The target is a ribosomal protein eL8/eL30/eS12/Gadd45 domain-containing protein from Clostridia.

Target sequence: MDKFLNFLGLTKRAGKLLEGYNKCEEEMKRSKIYLFIFSNSISNRSKDKFVKYCEQYDIPYIDNFSKEELGYSVGRCEINILGVTDENMAEKLLSYSNNN

Starting nanobody, numbered sequentially along its chain: QVQLQESGGGLVQAGGSLRLSCAASGRTSSLRLMGWYRQAPGKEREFVATILWTGITNYADSVKGRFTISRDNAKNTVYLQMNSLKPEDTAVYYCAAFGNHLSGINTGKPSEVAYWGQGTQVTVSS

In silico complex, binder last:
């Protein structure tokens, strides 16, 4: 059982997860996003805007999960972009993604 | 935008200890993953240890149990406590910091490091 993907489901249930391109694009104009999560199959065109934003505002991002893995963790078939809106939950997710 | 300054290197007898420090300055809000690498004469720069801002650590097999990485986030400083030093540990030690892309990082590839310090010499005599 992957601790990252389980905690991602918890993050959604806590109301701290932005799901999808349009939601993330809207919210990054209005409030702080602490972590972006991209699928490993997202197109460069879709990803580029968010990566530029991450580099401008020093927001961490990861891209090592499939769209199906991410989707399943949040009750969807697939998803390419997620944003985390709680600092502590973003830190916890990152700790799971870098645990070798 | 980020400067890293190492200190604490020097000459020590085998079996001895040293503590390295790395002070970060500049745009430190991006410094989530930091670490230490080392380079012996004639060899490629190699991974020693990394630490996340959360305190989670990773070590090269050659230093496990002898070296301890730690950090003080309030001071933007990372430390390497080196115990039971061997002549094989002789190298220039470099502080390293990574960028915002935090997945797929291969710590064995120094090319993935975003910022380097100038290095500090550690020499372990037999």

Every structure and binding outcome here is a computed prediction, with no experimental measurement behind it.

What happens with Asn100Lys in the binder's CDR3, where the asparagine hydrogen-bonds to target Glu55, rests against Asp58, Ile59 and Tyr61, and pairs its backbone with that of Tyr61?

Result: The modelled interaction gets much weaker, and the variant has no reliable placement. Lysine may be too long for this closely paired stretch. The starting design remains the parent.

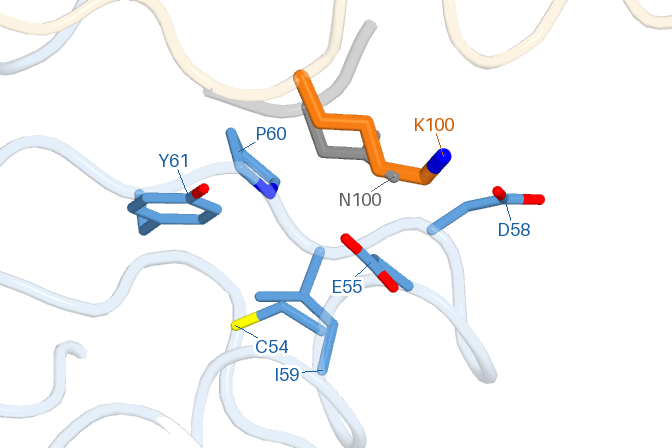
Asn100Lys, with the old side chain gray, the new one orange and target residues, including Glu55 and Tyr61, blue. Dashes in these pictures mark polar contacts in a single prediction; the text counts only contacts that most of the models share.

How does Ser103Tyr fare, replacing a CDR3 serine that hydrogen-bonds to the side chain and backbone of target Asp63 and touches Ile62 and Asn64?

Result: The variant is predicted to bind far more weakly, and its position is uncertain. A bulky ring probably cannot fit where the small hydroxyl sits.

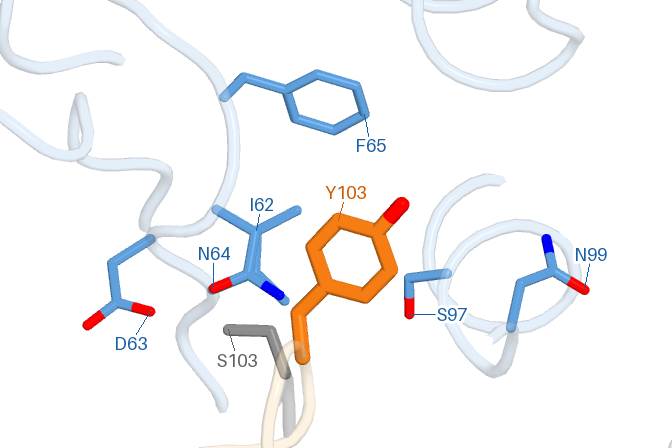
Ser103Tyr beside target Ile62, Asp63 and Asn64.

What comes of Arg32Phe with Gly108Arg, when Arg32 in CDR1 touches target Pro60 and hydrogen-bonds to the Asp58 backbone, while Gly108 in CDR3 has no lasting contact?

Result: The modelled interaction gets stronger, and this variant becomes the parent. Phe32 lies against target Asp58 and Pro60, while Arg108 finds no steady partner. Binder Asn100 trades its hydrogen bond to target Glu55 for one to the Ile59 backbone. Neither mutation can be credited alone.

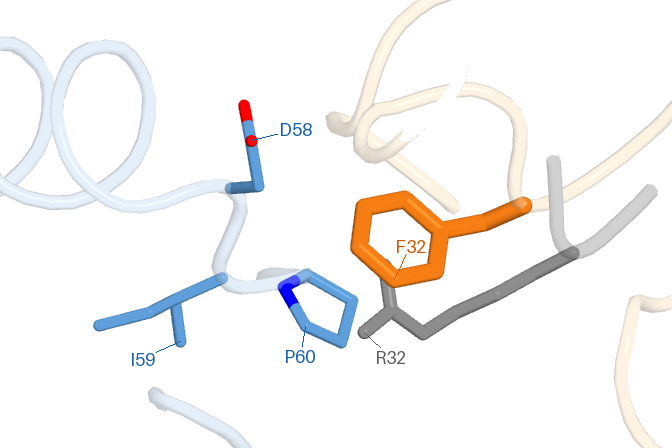
Arg32Phe with target Asp58, Ile59 and Pro60.

What if Trp53Leu replaces the CDR2 ring lying on target Glu91 and Leu94, while Ser103Gln lengthens the residue bonded to target Asp63?

Result: Predicted binding is weaker. Leu53 makes no consistent contact, Gln103 only grazes the target, and binder Leu102 leaves target Leu94. New hydrogen bonds to target Asn98 apparently fail to compensate.

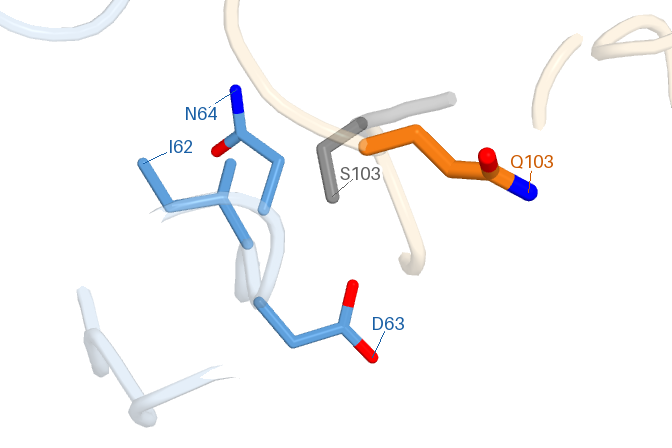
Ser103Gln near target Ile62, Asp63 and Asn64.

What does His101Lys do in CDR3, where histidine sits against target Tyr61 and Asp63 and hydrogen-bonds to the latter?

Result: The modelled interaction is about unchanged, so the parent stays. Lysine still touches target Tyr61 and forms a salt bridge with Asp63, seemingly an even trade in this parent.

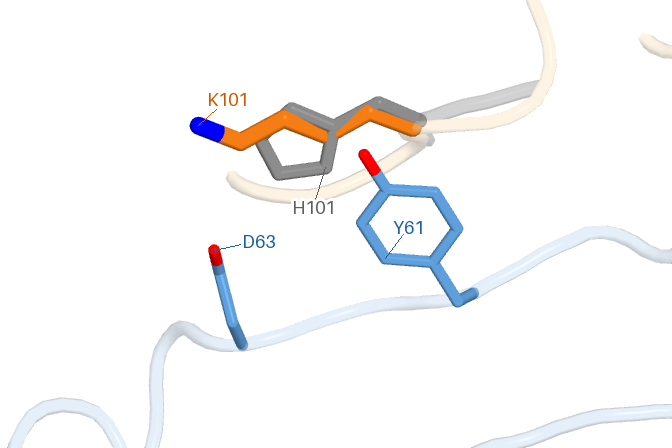
His101Lys alongside target Tyr61 and Asp63.

What follows from Asn100Ser, shortening the binder residue that touches target Ile59 and Tyr61 and hydrogen-bonds to both their backbones?

Result: This variant is predicted to bind more weakly. Serine keeps both hydrogen bonds but loses the packing against target Ile59. With lysine also disfavored, asparagine's size and shape seem to suit this spot.

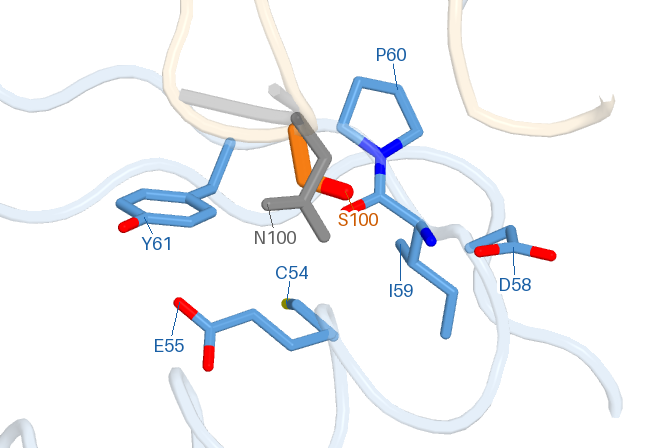
Asn100Ser among target residues including Ile59 and Tyr61.

How do Arg27Lys and Asn58Tyr act together, given that Arg27 in CDR1 salt-bridges target Asp58 and bonds to the Glu55 and Gln56 backbones, while Asn58 in CDR2 merely brushes the target's Asn100?

Result: Predicted binding stays roughly level, and neither mutation is kept. Lys27 retains only the salt bridge. Tyr58 hydrogen-bonds to the backbone of target Ser95 and touches Asn98 and Asn99, so gains and losses may cancel.

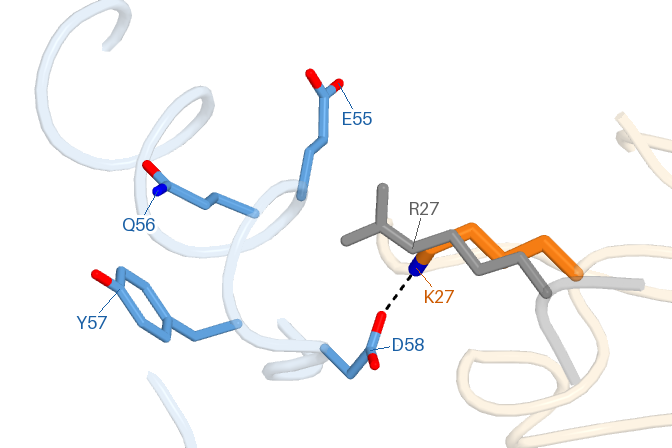
Arg27Lys near target Glu55, Gln56 and Asp58.

What about Asn58Gln, at that same lightly engaged position, with His101Ile, replacing the histidine on target Tyr61 and Asp63?

Result: The modelled interaction gets weaker. Gln58 hardly reaches the target, and Ile101 touches only target Tyr61. Isoleucine cannot hydrogen-bond to target Asp63, a plausible cause, although the two mutations are not separated.

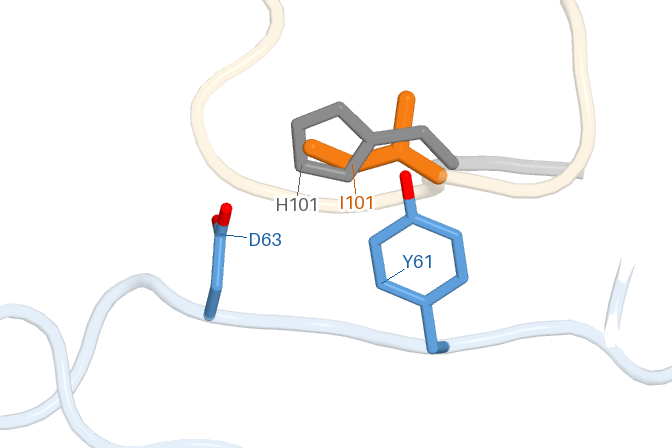
His101Ile with target Tyr61 and Asp63.

What is the effect of Ser30Gly with Lys109Pro, where Ser30 in CDR1 leans on target Asp58 and Lys109 in CDR3 has no regular target partner?

Result: The variant is predicted to bind more tightly and becomes the parent. Gly30 only skims target Asp58, and Pro109 makes no steady contact. Elsewhere, binder Ser103 hydrogen-bonds to target Asn64, and binder Ile105 and Asn106 engage target Asn98. Glycine frees a backbone and proline restrains it, so either could help the loops settle.

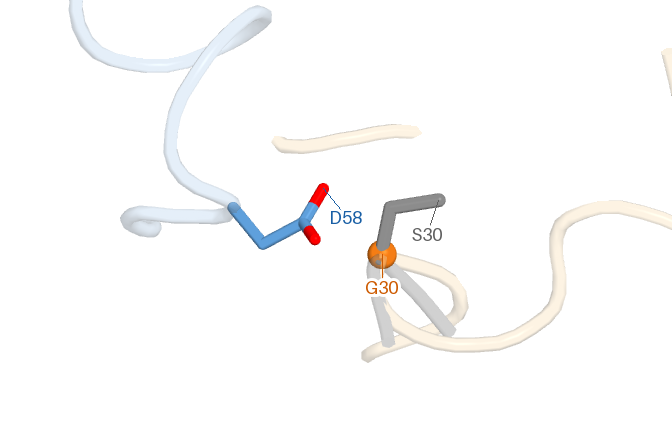
Ser30Gly next to target Asp58.

What happens when Phe32Ala removes the CDR1 ring now resting on target Asp58, Ile59 and Pro60?

Result: The modelled interaction gets stronger, and the mutation is carried forward. Ala32 touches only target Pro60, and the binder shifts. Its Arg27 loses the salt bridge to target Asp58, its Ser29 moves a hydrogen bond from target Asp58 to the Glu55 backbone, and its Gly30 backbone bonds to target Asp58. The small side chain may let CDR1 seat more comfortably.

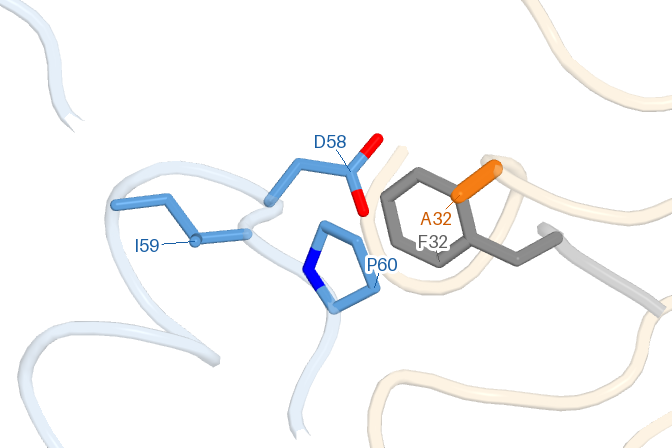
Phe32Ala beside target Asp58, Ile59 and Pro60.

How does CDR3 take Asn106Phe with Thr107Asn, when Asn106 touches target Asn98 and Thr107 has no stable contact?

Result: Predicted binding is much weaker. Phe106 reaches target Ser95 and Asn98, while Asn107 remains unengaged. Hydrogen bonds disappear between binder Thr54 and target Glu91, and between binder Asn100 and target Ile59, suggesting that the pair disturbs the wider fit.

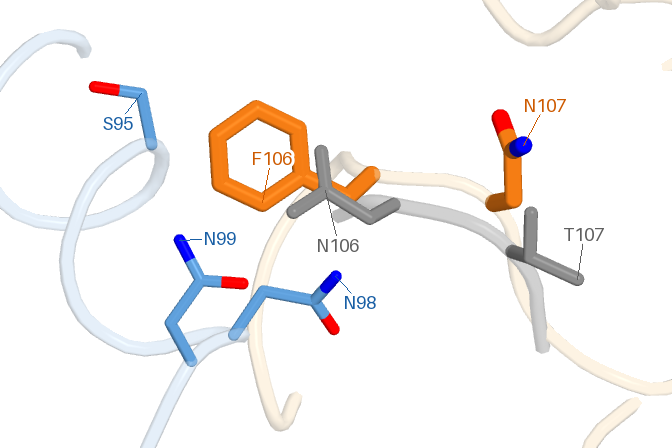
Asn106Phe and Thr107Asn near target Ser95, Asn98 and Asn99.

What does His101Lys do in the current parent, whose histidine still touches target Tyr61 and hydrogen-bonds to Asp63?

Result: This time the modelled interaction gets far weaker. Lysine again touches target Tyr61 and salt-bridges Asp63, but binder Ser29, Leu52 and Trp53 lose interactions with target Asp58, Glu91 and Glu87, respectively. The shifted binder may be less able to accommodate lysine, so a mutation tolerated in one parent need not transfer to another.

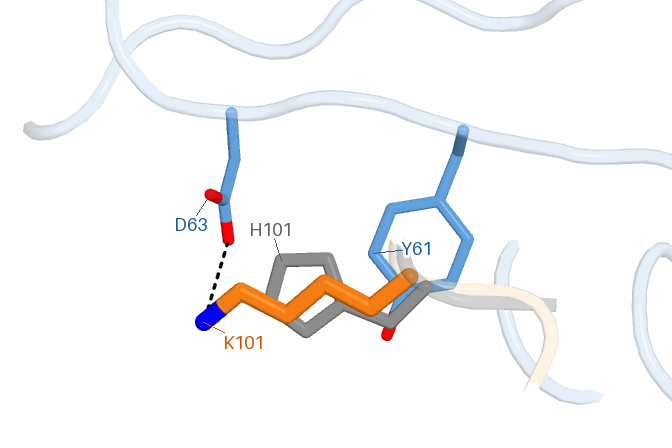
His101Lys beside target Tyr61 and Asp63.

What comes of Trp53Ile, now that this CDR2 tryptophan spans target Pro60, Glu87 and Leu94 and hydrogen-bonds to Glu87?

Result: The variant is predicted to bind much more weakly and finds no dependable pose. Like leucine earlier, isoleucine lacks the broad ring and its hydrogen-bond donor, so being hydrophobic is probably not enough.

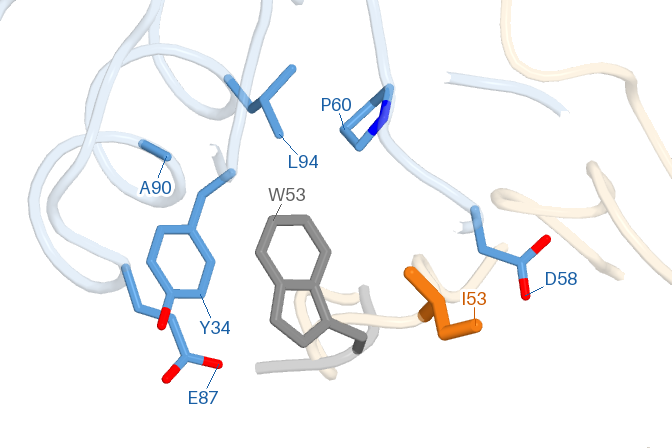
Trp53Ile among target residues including Pro60, Glu87 and Leu94.

What if Ile56Val trims the CDR2 residue on target Glu91, while Leu102Gly removes the side chain of the CDR3 residue that touches target Pro60 and pairs backbones with Tyr61?

Result: Modelled binding weakens sharply, leaving the new contacts uncertain. Glycine could cost both nonpolar packing and backbone order, though valine may share the blame.

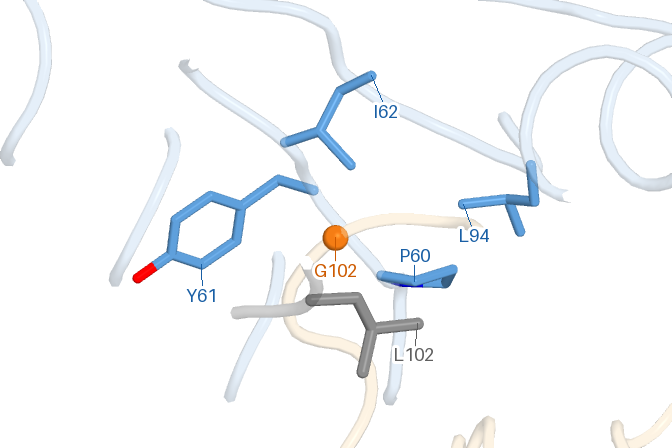
Leu102Gly, laid onto the parent's pose, with target Pro60, Tyr61, Ile62 and Leu94.

How does Ile56Ser fare, putting a small polar residue where isoleucine meets target Glu91?

Result: The modelled interaction gets much weaker. The binder moves, with Ser56 touching target Ser95 and bonding through its backbone to Asn98. Binder Ser29 and Gly30 lose their hold on target Glu55 and Asp58, so isoleucine's bulk may help maintain the overall orientation.

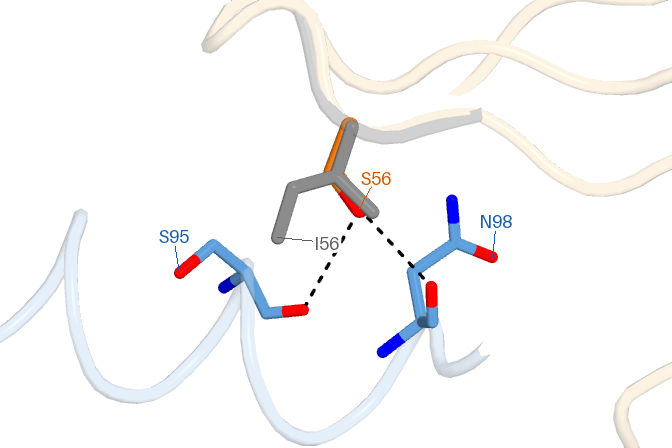
Ile56Ser with target Ser95 and Asn98, the parent laid onto the new pose.

What does Ser29His change in CDR1, where serine hydrogen-bonds to the backbone of target Glu55 and lies against Asp58?

Result: Far weaker binding is predicted. Histidine keeps the target Asp58 contact but not the hydrogen bond. Binder Ala32, Leu52 and Trp53 also lose interactions, despite gains at Ile56 and Ser103. The ring is probably too large to take serine's place.

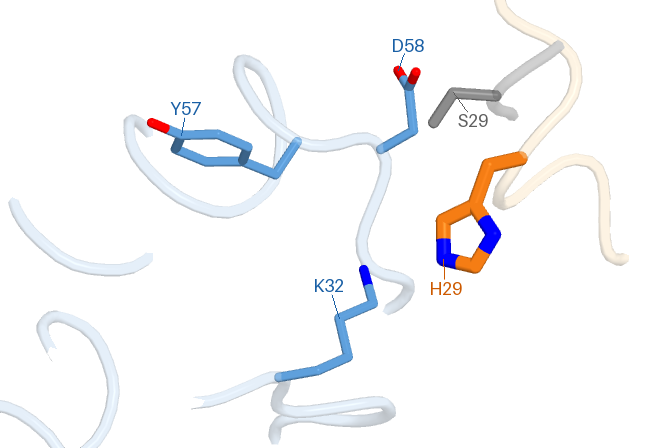
Ser29His with target Lys32, Tyr57 and Asp58, the parent laid onto the new pose.

What follows from Asn106Ser, shortening the CDR3 side chain that rests on target Asn98?

Result: The variant is predicted to bind far more weakly, with no well-defined placement. Asparagine may also support the loop's shape, but its modest target contact does not explain so large a loss.

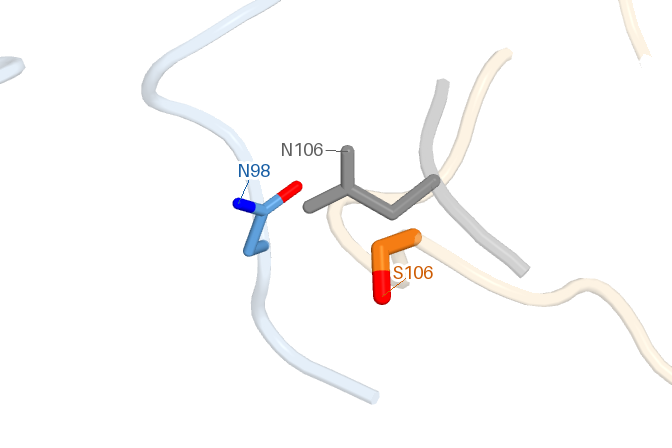
Asn106Ser, laid onto the parent's pose, near target Asn98.

How do His101Trp and Ser103Leu fare, when His101 engages target Tyr61 and Asp63, and Ser103 now only grazes target Ser97 and Asn99?

Result: The modelled interaction gets much weaker, and no trustworthy pose emerges. Both replacements are larger and more hydrophobic, and either could crowd CDR3. The parent is retained.

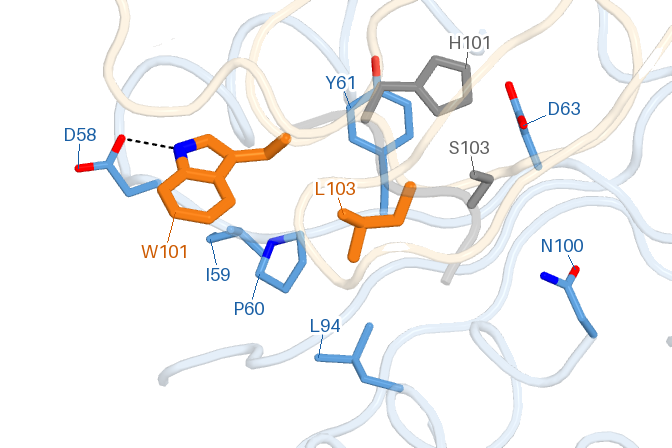
His101Trp and Ser103Leu with target residues including Pro60, Tyr61 and Asp63.

The best design carries Ser30Gly, Arg32Ala, Gly108Arg and Lys109Pro. It is predicted to bind far more tightly than the start, with a confidently modelled interface.

Final sequence: QVQLQESGGGLVQAGGSLRLSCAASGRTSGLALMGWYRQAPGKEREFVATILWTGITNYADSVKGRFTISRDNAKNTVYLQMNSLKPEDTAVYYCAAFGNHLSGINTRPPSEVAYWGQGTQVTVSS

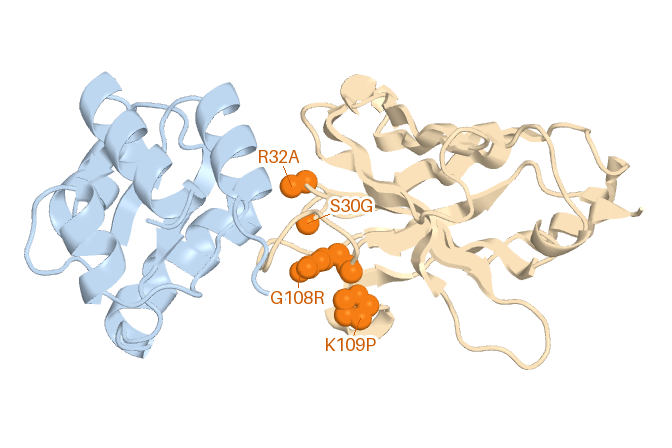
The whole final complex, with the target pale blue, the binder pale orange and side chains that differ from the start as orange spheres.

What does this target want from a binder?

The predictions favor a CDR3 that pairs its backbone with target Tyr61 through binder Asn100 and Leu102, with His101 between them hydrogen-bonding to target Asp63. Further along the loop, they favor a small Ser103, a nonpolar Ile105 on target Leu94 and Ser95, and the amide of Asn106 against target Asn98.

In CDR2, they favor the large ring of Trp53 bridging target Pro60 and the helix bearing Glu87 and Leu94. Hydrophobic Leu52 and Ile56 of the binder lie against that helix, and its Thr54 hydrogen-bonds to target Glu91. In CDR1, small residues at 29, 30 and 32 suit the surface around target Glu55, Asp58 and Pro60. Binder Gly30, Arg108 and Pro109 each arrive with another mutation, so their separate value is unknown.

The predictions disfavor shrinking binder Trp53 or Ile56, replacing Asn100 or Asn106, and adding bulk at 29 or 103. Even a new salt bridge, as with lysine at 101, is best avoided when it costs contacts in the other loops.